Reshaping a minibinder interface against AcoC

A surface of exposed hydrophobic side chains and bare backbone, bordered by arginines and histidines, poses a double problem: a binder has to cover the nonpolar patches while finding partners for the polar groups it shields from water. The site considered here belongs to AcoC, the dihydrolipoamide acyltransferase E2 component of the acetoin dehydrogenase complex from Rhodobacterales. All structures and outcomes below come from computation, and none has been measured at the bench.

The target sequence, which may be one domain of the protein: MSVSPAVLHRLGGDGPPVLLVHGFGADRFGWGANVQALVGTHTIWGVDLPGHGGAGNDVGDGSPASLARGLAGAIADLPRPLPVLAHSLGAAVVLNHARTDPGAFDRMILLAPAGIGGPIDADFLARFPTLTTQDQAEALLGRLVERSHFVPPMASHVLAGLADPDRRAALAVIAAALPDCAPAPVPDCDPTVIWGGQDRILPPPGDTVLGVAPEIIPGAGHLVQVEAAAAVNRRLSALLA

The starting minibinder, 65 residues long: MVTLEELQEKYFKIQSALSDKDVSDEKLEALLKLEERAMKMMRRLKNGEDSNDDEFFRRYRAVFG

Folding the sequences together gives this model.
Amino acid sequence: MSVSPAVLHRLGGDGPPVLLVHGFGADRFGWGANVQALVGTHTIWGVDLPGHGGAGNDVGDGSPASLARGLAGAIADLPRPLPVLAHSLGAAVVLNHARTDPGAFDRMILLAPAGIGGPIDADFLARFPTLTTQDQAEALLGRLVERSHFVPPMASHVLAGLADPDRRAALAVIAAALPDCAPAPVPDCDPTVIWGGQDRILPPPGDTVLGVAPEIIPGAGHLVQVEAAAAVNRRLSALLA
Amino acid sequence: MVTLEELQEKYFKIQSALSDKDVSDEKLEALLKLEERAMKMMRRLKNGEDSNDDEFFRRYRAVFG
């Protein structure tokens, strides 16, 4: 099954590259709270994964492994090895890419990684591509965050994208595949894993994951890079120095 | 005339400010309206439509200078 190429966007900055890979239902604009921490030292490459943002709607079987094929083509011309920051589905995608191309990444910073064998809110995923009203979207997307002011504009943005029935269908395929995907293997480089302590989509683990102890940030939900931006940005600056 | 790149930079600055844990309710309301307008402008510009929104730039300057 064919997979649309992911689309690579320069989000700003000059210097060594860093790759940013969004989660399910998001796009390159989900990194707004984090770009300012990186723009002074790095060229920031944001991705739109297949089925998201500016990318096409061919998602194969919707699995992280299929989406990783779309990622591979998009980043082929970037310098290697490459540091990567990835959230949720995006973490599953980069982990699957690293399995097939172990030299791709020298630093992996994974935020609430999906696809590693832990529990996931399958109801959230199943309902997401069915959203049609602002009230429905706000009710569902409220599960992503502890601070409710993020919800109304995020809901509006999500609904604008879902107005395209081909986008809706592509996201439904991805949503069905993610809970049942094979767990990604531990990568060759030791990842840094950061998690919101109140994450209701992917509950934080009580033990090691991917061979490391996760850094749990109290008070933040699933969008840990947004709700705990100051803490995440400090870690990004230290890790990418 | 605003470019997509300029709008993207302003959008990211708005998003950064929205994530400040100490944001006041008054600033929060202004930022949410800016975010909505910026996203609409970017969609229109991407579609080859007129993206002009003079109110956006006035409000942006009121918040950020």

Two binder helices meet the target. The first covers target Leu11, Phe29, Gly32 and Val35 and hydrogen-bonds to the target backbone. The second runs past target His149, Pro153 and His157 to reach Phe29. Each variant is made from, and compared with, the best design so far, called the reference.

1. Arginine goes in place of Ser16 and aspartate in place of Ser19, both in the binder's first helix. Ser16 grazes target Gly32, Ala33 and Gln36, while Ser19 hydrogen-bonds to the backbone of target Val226. Predicted affinity decreases sharply, and no reliable binding arrangement emerges. Arginine may be too bulky, or aspartate unable to replace the serine's hydrogen bond, but their effects cannot be separated.

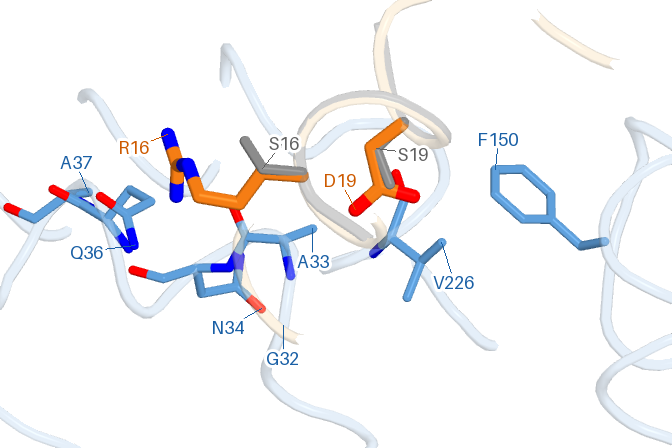
Arginine in place of Ser16 and aspartate in place of Ser19, laid onto the reference pose, with old side chains gray, new ones orange, and target residues including Gly32, Ala33 and Val226 blue. Here and below, any dashes link polar atoms that lie close in one sampled model; the discussion ignores those that don't recur across predictions.

2. The binder receives tyrosine in place of Phe12 and threonine in place of Lys21. Phe12, in the first helix, rests against target Leu11, Phe29, Gly32 and Val35; Lys21, in a loop, only brushes target Arg147. This variant comes out behind in the prediction. Threonine keeps that faint contact, but tyrosine loses Leu11 and Phe29. Binder Gln8 also loses its hydrogen bond to the target backbone, and binder Lys46 lies near the similarly charged target Arg28. The added hydroxyl plausibly fits this nonpolar patch poorly.

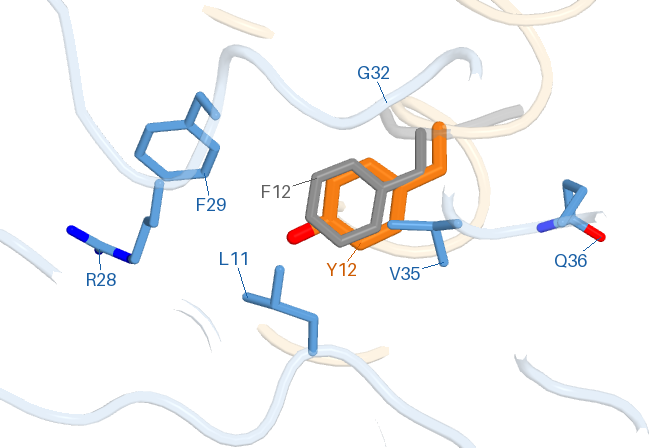
Tyrosine in place of Phe12, beside target Leu11, Phe29, Gly32 and Val35.

3. Leucine stands in place of Tyr11, a first-helix residue that lies against target Phe29. The substitution is computed to be strongly unfavorable, and the binder can no longer be placed with confidence. Hydrophobicity alone seems insufficient here, perhaps because leucine lacks the reach and flat face of an aromatic ring.

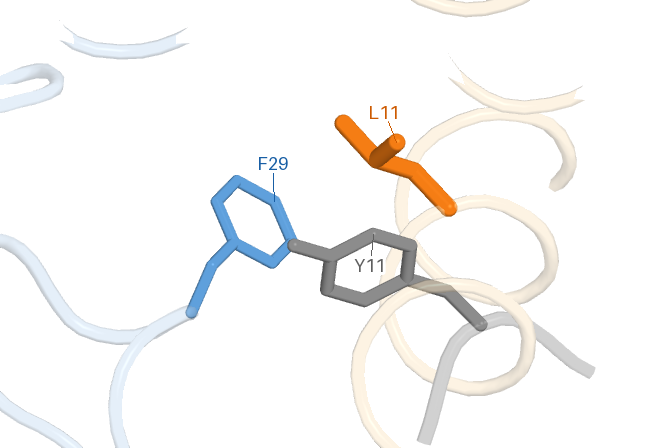
Leucine in place of Tyr11, beside target Phe29.

4. The first helix takes isoleucine in place of both Tyr11 and Gln15, which contact target Phe29 and Gly32 respectively. The pair is predicted to weaken binding. Both isoleucines touch Phe29, and Ile15 retains Gly32. Binder Gln8 gains a hydrogen bond to target Arg28 and binder Lys21 settles against target Arg147, but binder Met42 loses Phe29. The new contacts may not repay the loss of the tyrosine ring, although neither substitution is isolated.

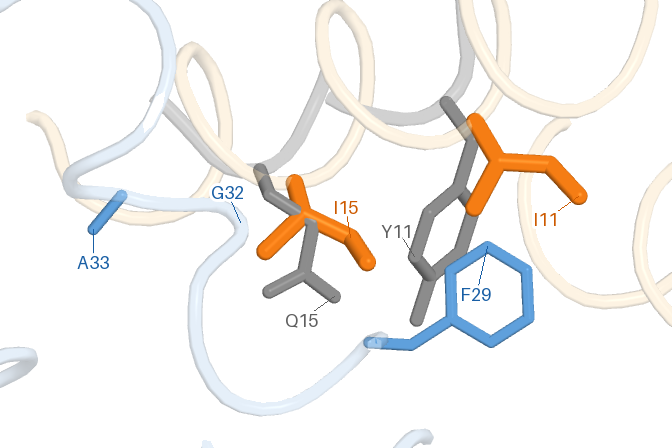
Isoleucine in place of Tyr11 and Gln15, with target Phe29, Gly32 and Ala33.

5. This variant has tryptophan in place of Phe12, on the patch around target Leu11 and Val35, and lysine in place of Glu35, a second-helix residue touching target Pro153. It is expected to reduce affinity greatly, and it yields no dependable model of the complex. The larger ring may crowd the patch, and the charge reversal could also contribute.

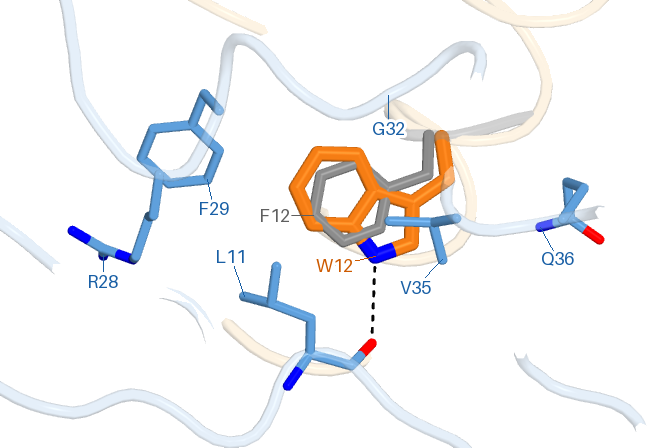
Tryptophan in place of Phe12, among target Leu11, Phe29, Gly32 and Val35.

6. Arginine in place of Ser19 is combined with glutamate in place of Met42. The serine bonds to the backbone of target Val226, and the methionine, in the second helix, leans on target Phe29. The variant falls far behind in the prediction, with its position on the target uncertain. Either a bulky residue at a short hydrogen bond or a charge against a nonpolar ring could be responsible.

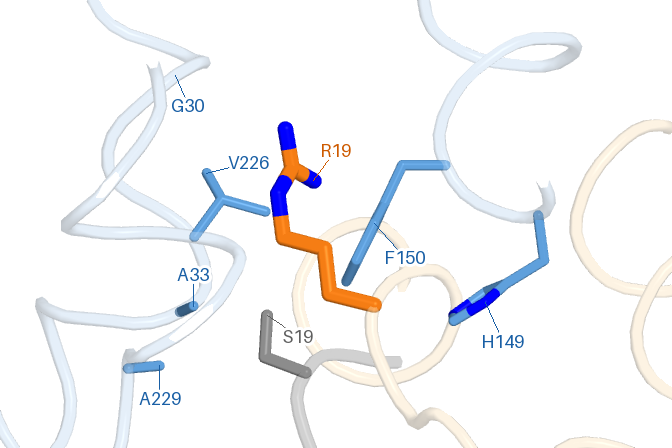
Arginine in place of Ser19, near target Ala33, His149, Phe150, Val226 and Ala229.

7. Isoleucine goes in place of both Ser19 and Glu35, the binder's contacts with target Val226 and Pro153. A large decrease in predicted affinity follows, and no convincing complex forms in the model. Isoleucine has no hydroxyl to take over the serine's hydrogen bond, a likely cost, although the second substitution again prevents a firm assignment.

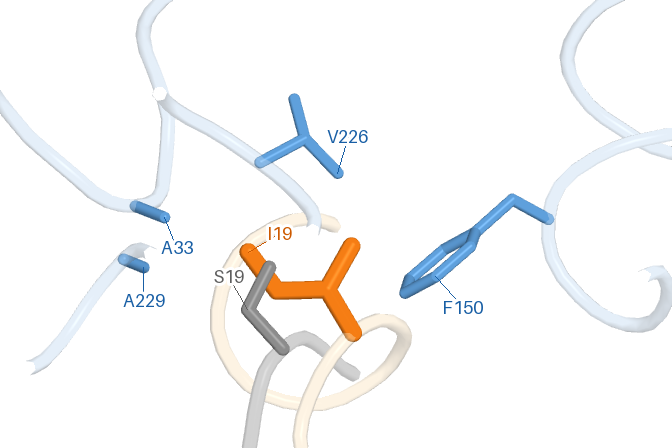
Isoleucine in place of Ser19, near target Ala33, Phe150, Val226 and Ala229.

8. The binder carries leucine in place of Ser16, which skims target Gly32, Ala33 and Gln36, and glutamine in place of Glu35, which meets target Pro153. The combination is computed to be highly unfavorable, leaving no trustworthy contacts to inspect. Position 16 may lie too near the target helix for a large side chain, or the charge of Glu35 may matter.

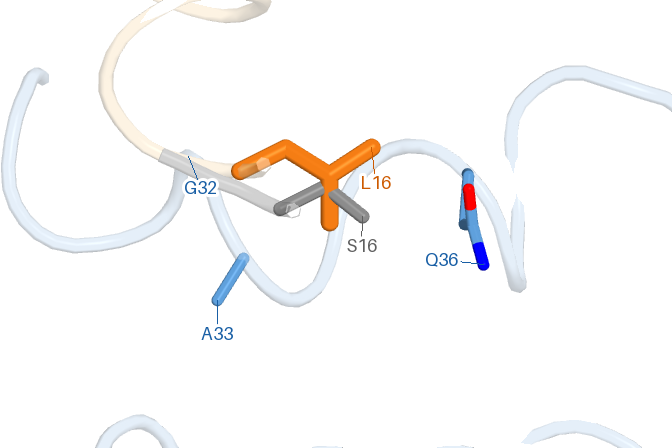
Leucine in place of Ser16, facing target Gly32, Ala33 and Gln36.

9. Isoleucine sits in place of Leu32, where the second helix rests on target Pro153. Predicted affinity is essentially unchanged, and the reference is kept. Isoleucine makes the same contact, suggesting that the proline ring accepts either branching pattern in a nonpolar partner of this size.

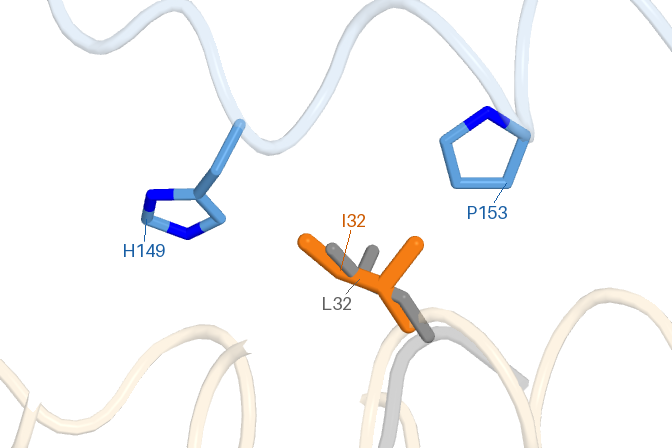
Isoleucine in place of Leu32, with target His149 and Pro153.

10. Glycine in place of Asp20, in the binder's loop, accompanies alanine in place of Arg43, in its second helix. Asp20 has marginal contact with target Arg147, as Arg43 does with target His157 and Ala160. Together they are expected to reduce affinity. The Gly20 backbone hydrogen-bonds to Arg147, Ala43 has no lasting contact, and binder Lys46 lies close to target Arg28. That repulsion, or a more flexible loop, may outweigh the new bond.

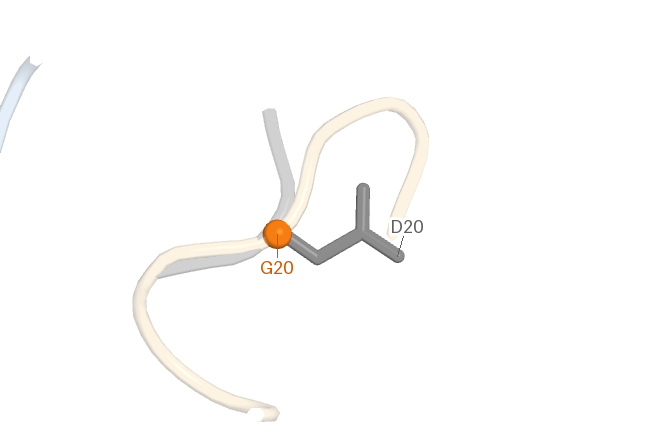
Glycine in place of Asp20, with no target residue near enough to be drawn.

11. Arginine goes in place of Gln8, a first-helix residue that hydrogen-bonds to the backbone of target Arg10 and touches target Leu11. The substitution is predicted to weaken binding substantially. Yet arginine keeps both interactions and adds target Phe29, so the contacts do not explain the result. Positive charge near target Arg10 and Arg28 is one possible cost.

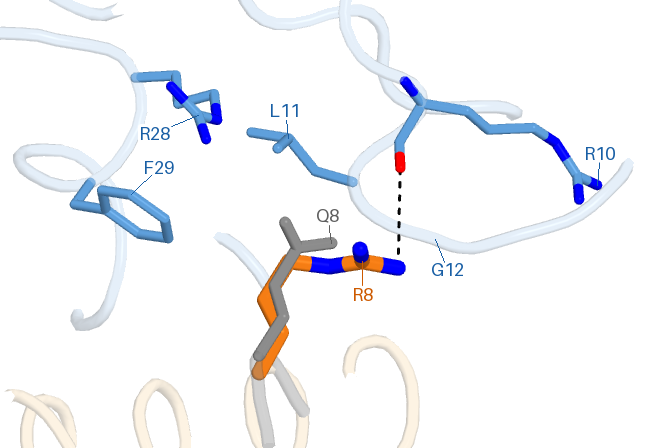
Arginine in place of Gln8, beside target Arg10, Leu11, Arg28 and Phe29.

12. This variant pairs glutamate in place of Gln15, which covers target Gly32, with leucine in place of Met39, which spans target Phe29 and His157 from the second helix. Predicted affinity decreases steeply, and the binding geometry is unresolved. Burying a carboxylate may be costly, or leucine may lack the reach of methionine.

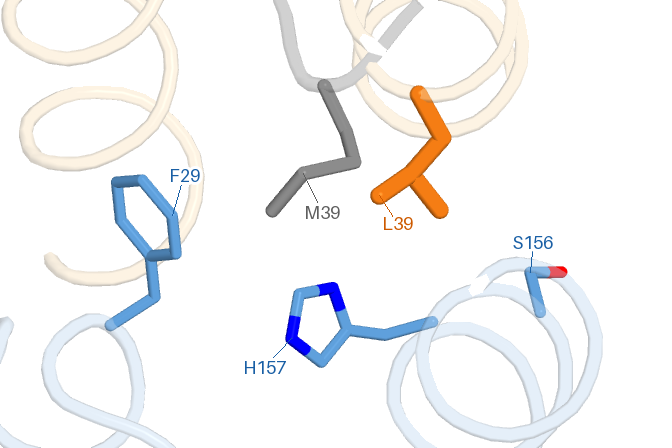
Leucine in place of Met39, with target Phe29, Ser156 and His157.

13. Serine stands in place of Arg43, which lightly brushes target His157 and Ala160. The variant comes out about level in the prediction and is not carried forward. Serine makes no persistent contact, so the arginine appears dispensable. This hints that the loss in variant 10 owes more to the glycine, although alanine and serine need not behave alike.

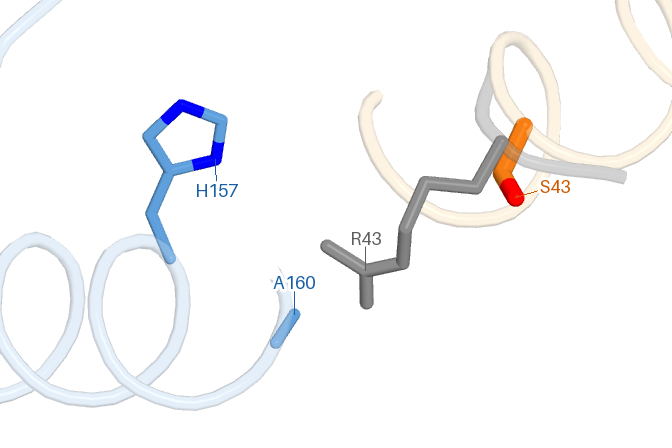
Serine in place of Arg43, near target His157 and Ala160.

14. Methionine goes in place of Phe12, the ring lying across target Leu11, Phe29, Gly32 and Val35. This is computed to be very unfavorable, and the binder finds no well-defined position. With no accompanying substitution, the loss belongs to position 12. A flexible chain probably cannot fill the patch as a rigid phenyl ring does.

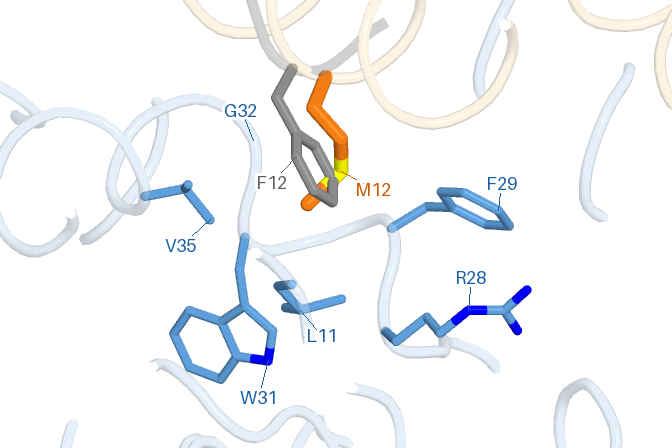
Methionine in place of Phe12, among target Leu11, Phe29, Trp31, Gly32 and Val35.

15. The binder takes tyrosine in place of Leu4, which sits early in the first helix without consistent target contact. Predicted affinity increases, and this variant becomes the reference. Tyr4 hydrogen-bonds to target Arg28. Its longer, hydroxyl-tipped side chain apparently reaches a polar partner that leucine cannot use, without displacing an existing contact.

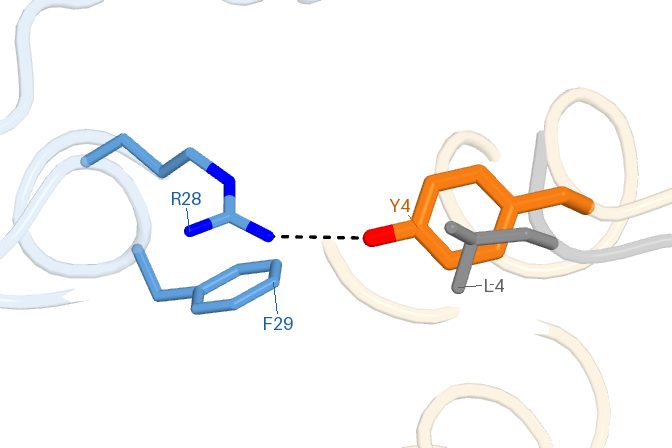
Tyrosine in place of Leu4, beside target Arg28 and Phe29.

16. With Tyr4 retained, the second helix receives isoleucine in place of Met42, which lies on target Phe29, and glutamate in place of Lys46, which grazes target Arg28. The pair is predicted to strengthen binding and is kept. Ile42 still touches Phe29, and Glu46 forms a salt bridge with Arg28, while binder Glu35 loses its contact with target Pro153. Exchanging a like charge for an opposite one is the likeliest benefit, but the isoleucine may share the credit.

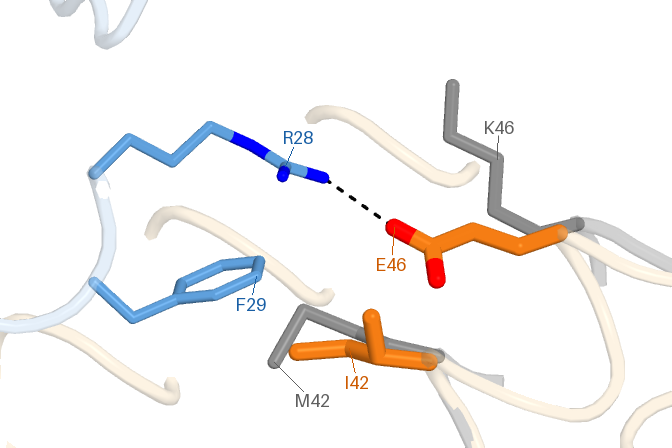
Isoleucine in place of Met42 and glutamate in place of Lys46, with target Arg28 and Phe29.

The best design overall carries Tyr4, Ile42 and Glu46. It comes out far ahead of the starting design in the prediction, with a confidently modelled interface.

Its sequence: MVTYEELQEKYFKIQSALSDKDVSDEKLEALLKLEERAMKMIRRLENGEDSNDDEFFRRYRAVFG

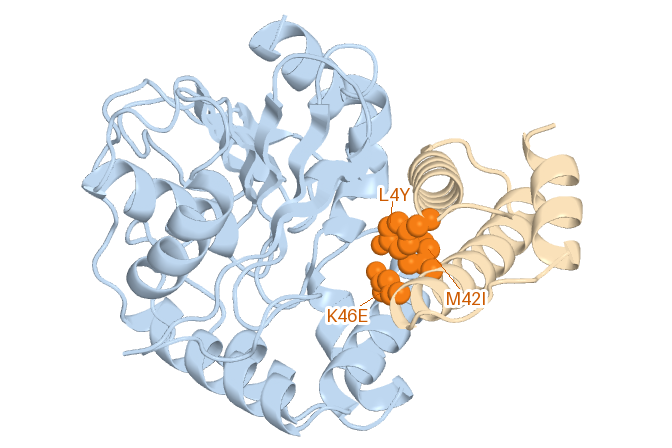
The whole final complex, with the target pale blue, the binder pale orange, and the side chains that differ from the start as orange spheres.

The predictions favor a closely fitted nonpolar core around target Phe29 and Gly32. Binder position 12 does best with phenylalanine and position 11 with tyrosine, and a single nonaromatic replacement at either is computed to be very costly. Binder Gln15, Met39 and a nonpolar residue at 42 complete this core. Farther along, binder Leu28 meets target His149, and either leucine or isoleucine at 32 suits target Pro153.

Around the core, the predictions favor neutral polar side chains facing the target backbone, with binder Gln8 at target Arg10 and binder Ser19 at target Val226. In the final model, the binder's backbone at positions 18 to 20 also bonds to target His149 and Arg147, and binder Glu35 bonds to target His157. Both computed gains involve target Arg28, which receives a hydrogen-bonding tyrosine from position 4 and an acidic partner from position 46. Binder position 43 appears to contribute little.

The predictions argue against arginine at binder position 8 and against giving up either core aromatic ring. More tentatively, because these substitutions are tested only in pairs, they disfavor larger residues at 16 and 19, negative charge at 15 or 42, glycine at 20, and replacement of Glu35 or Met39.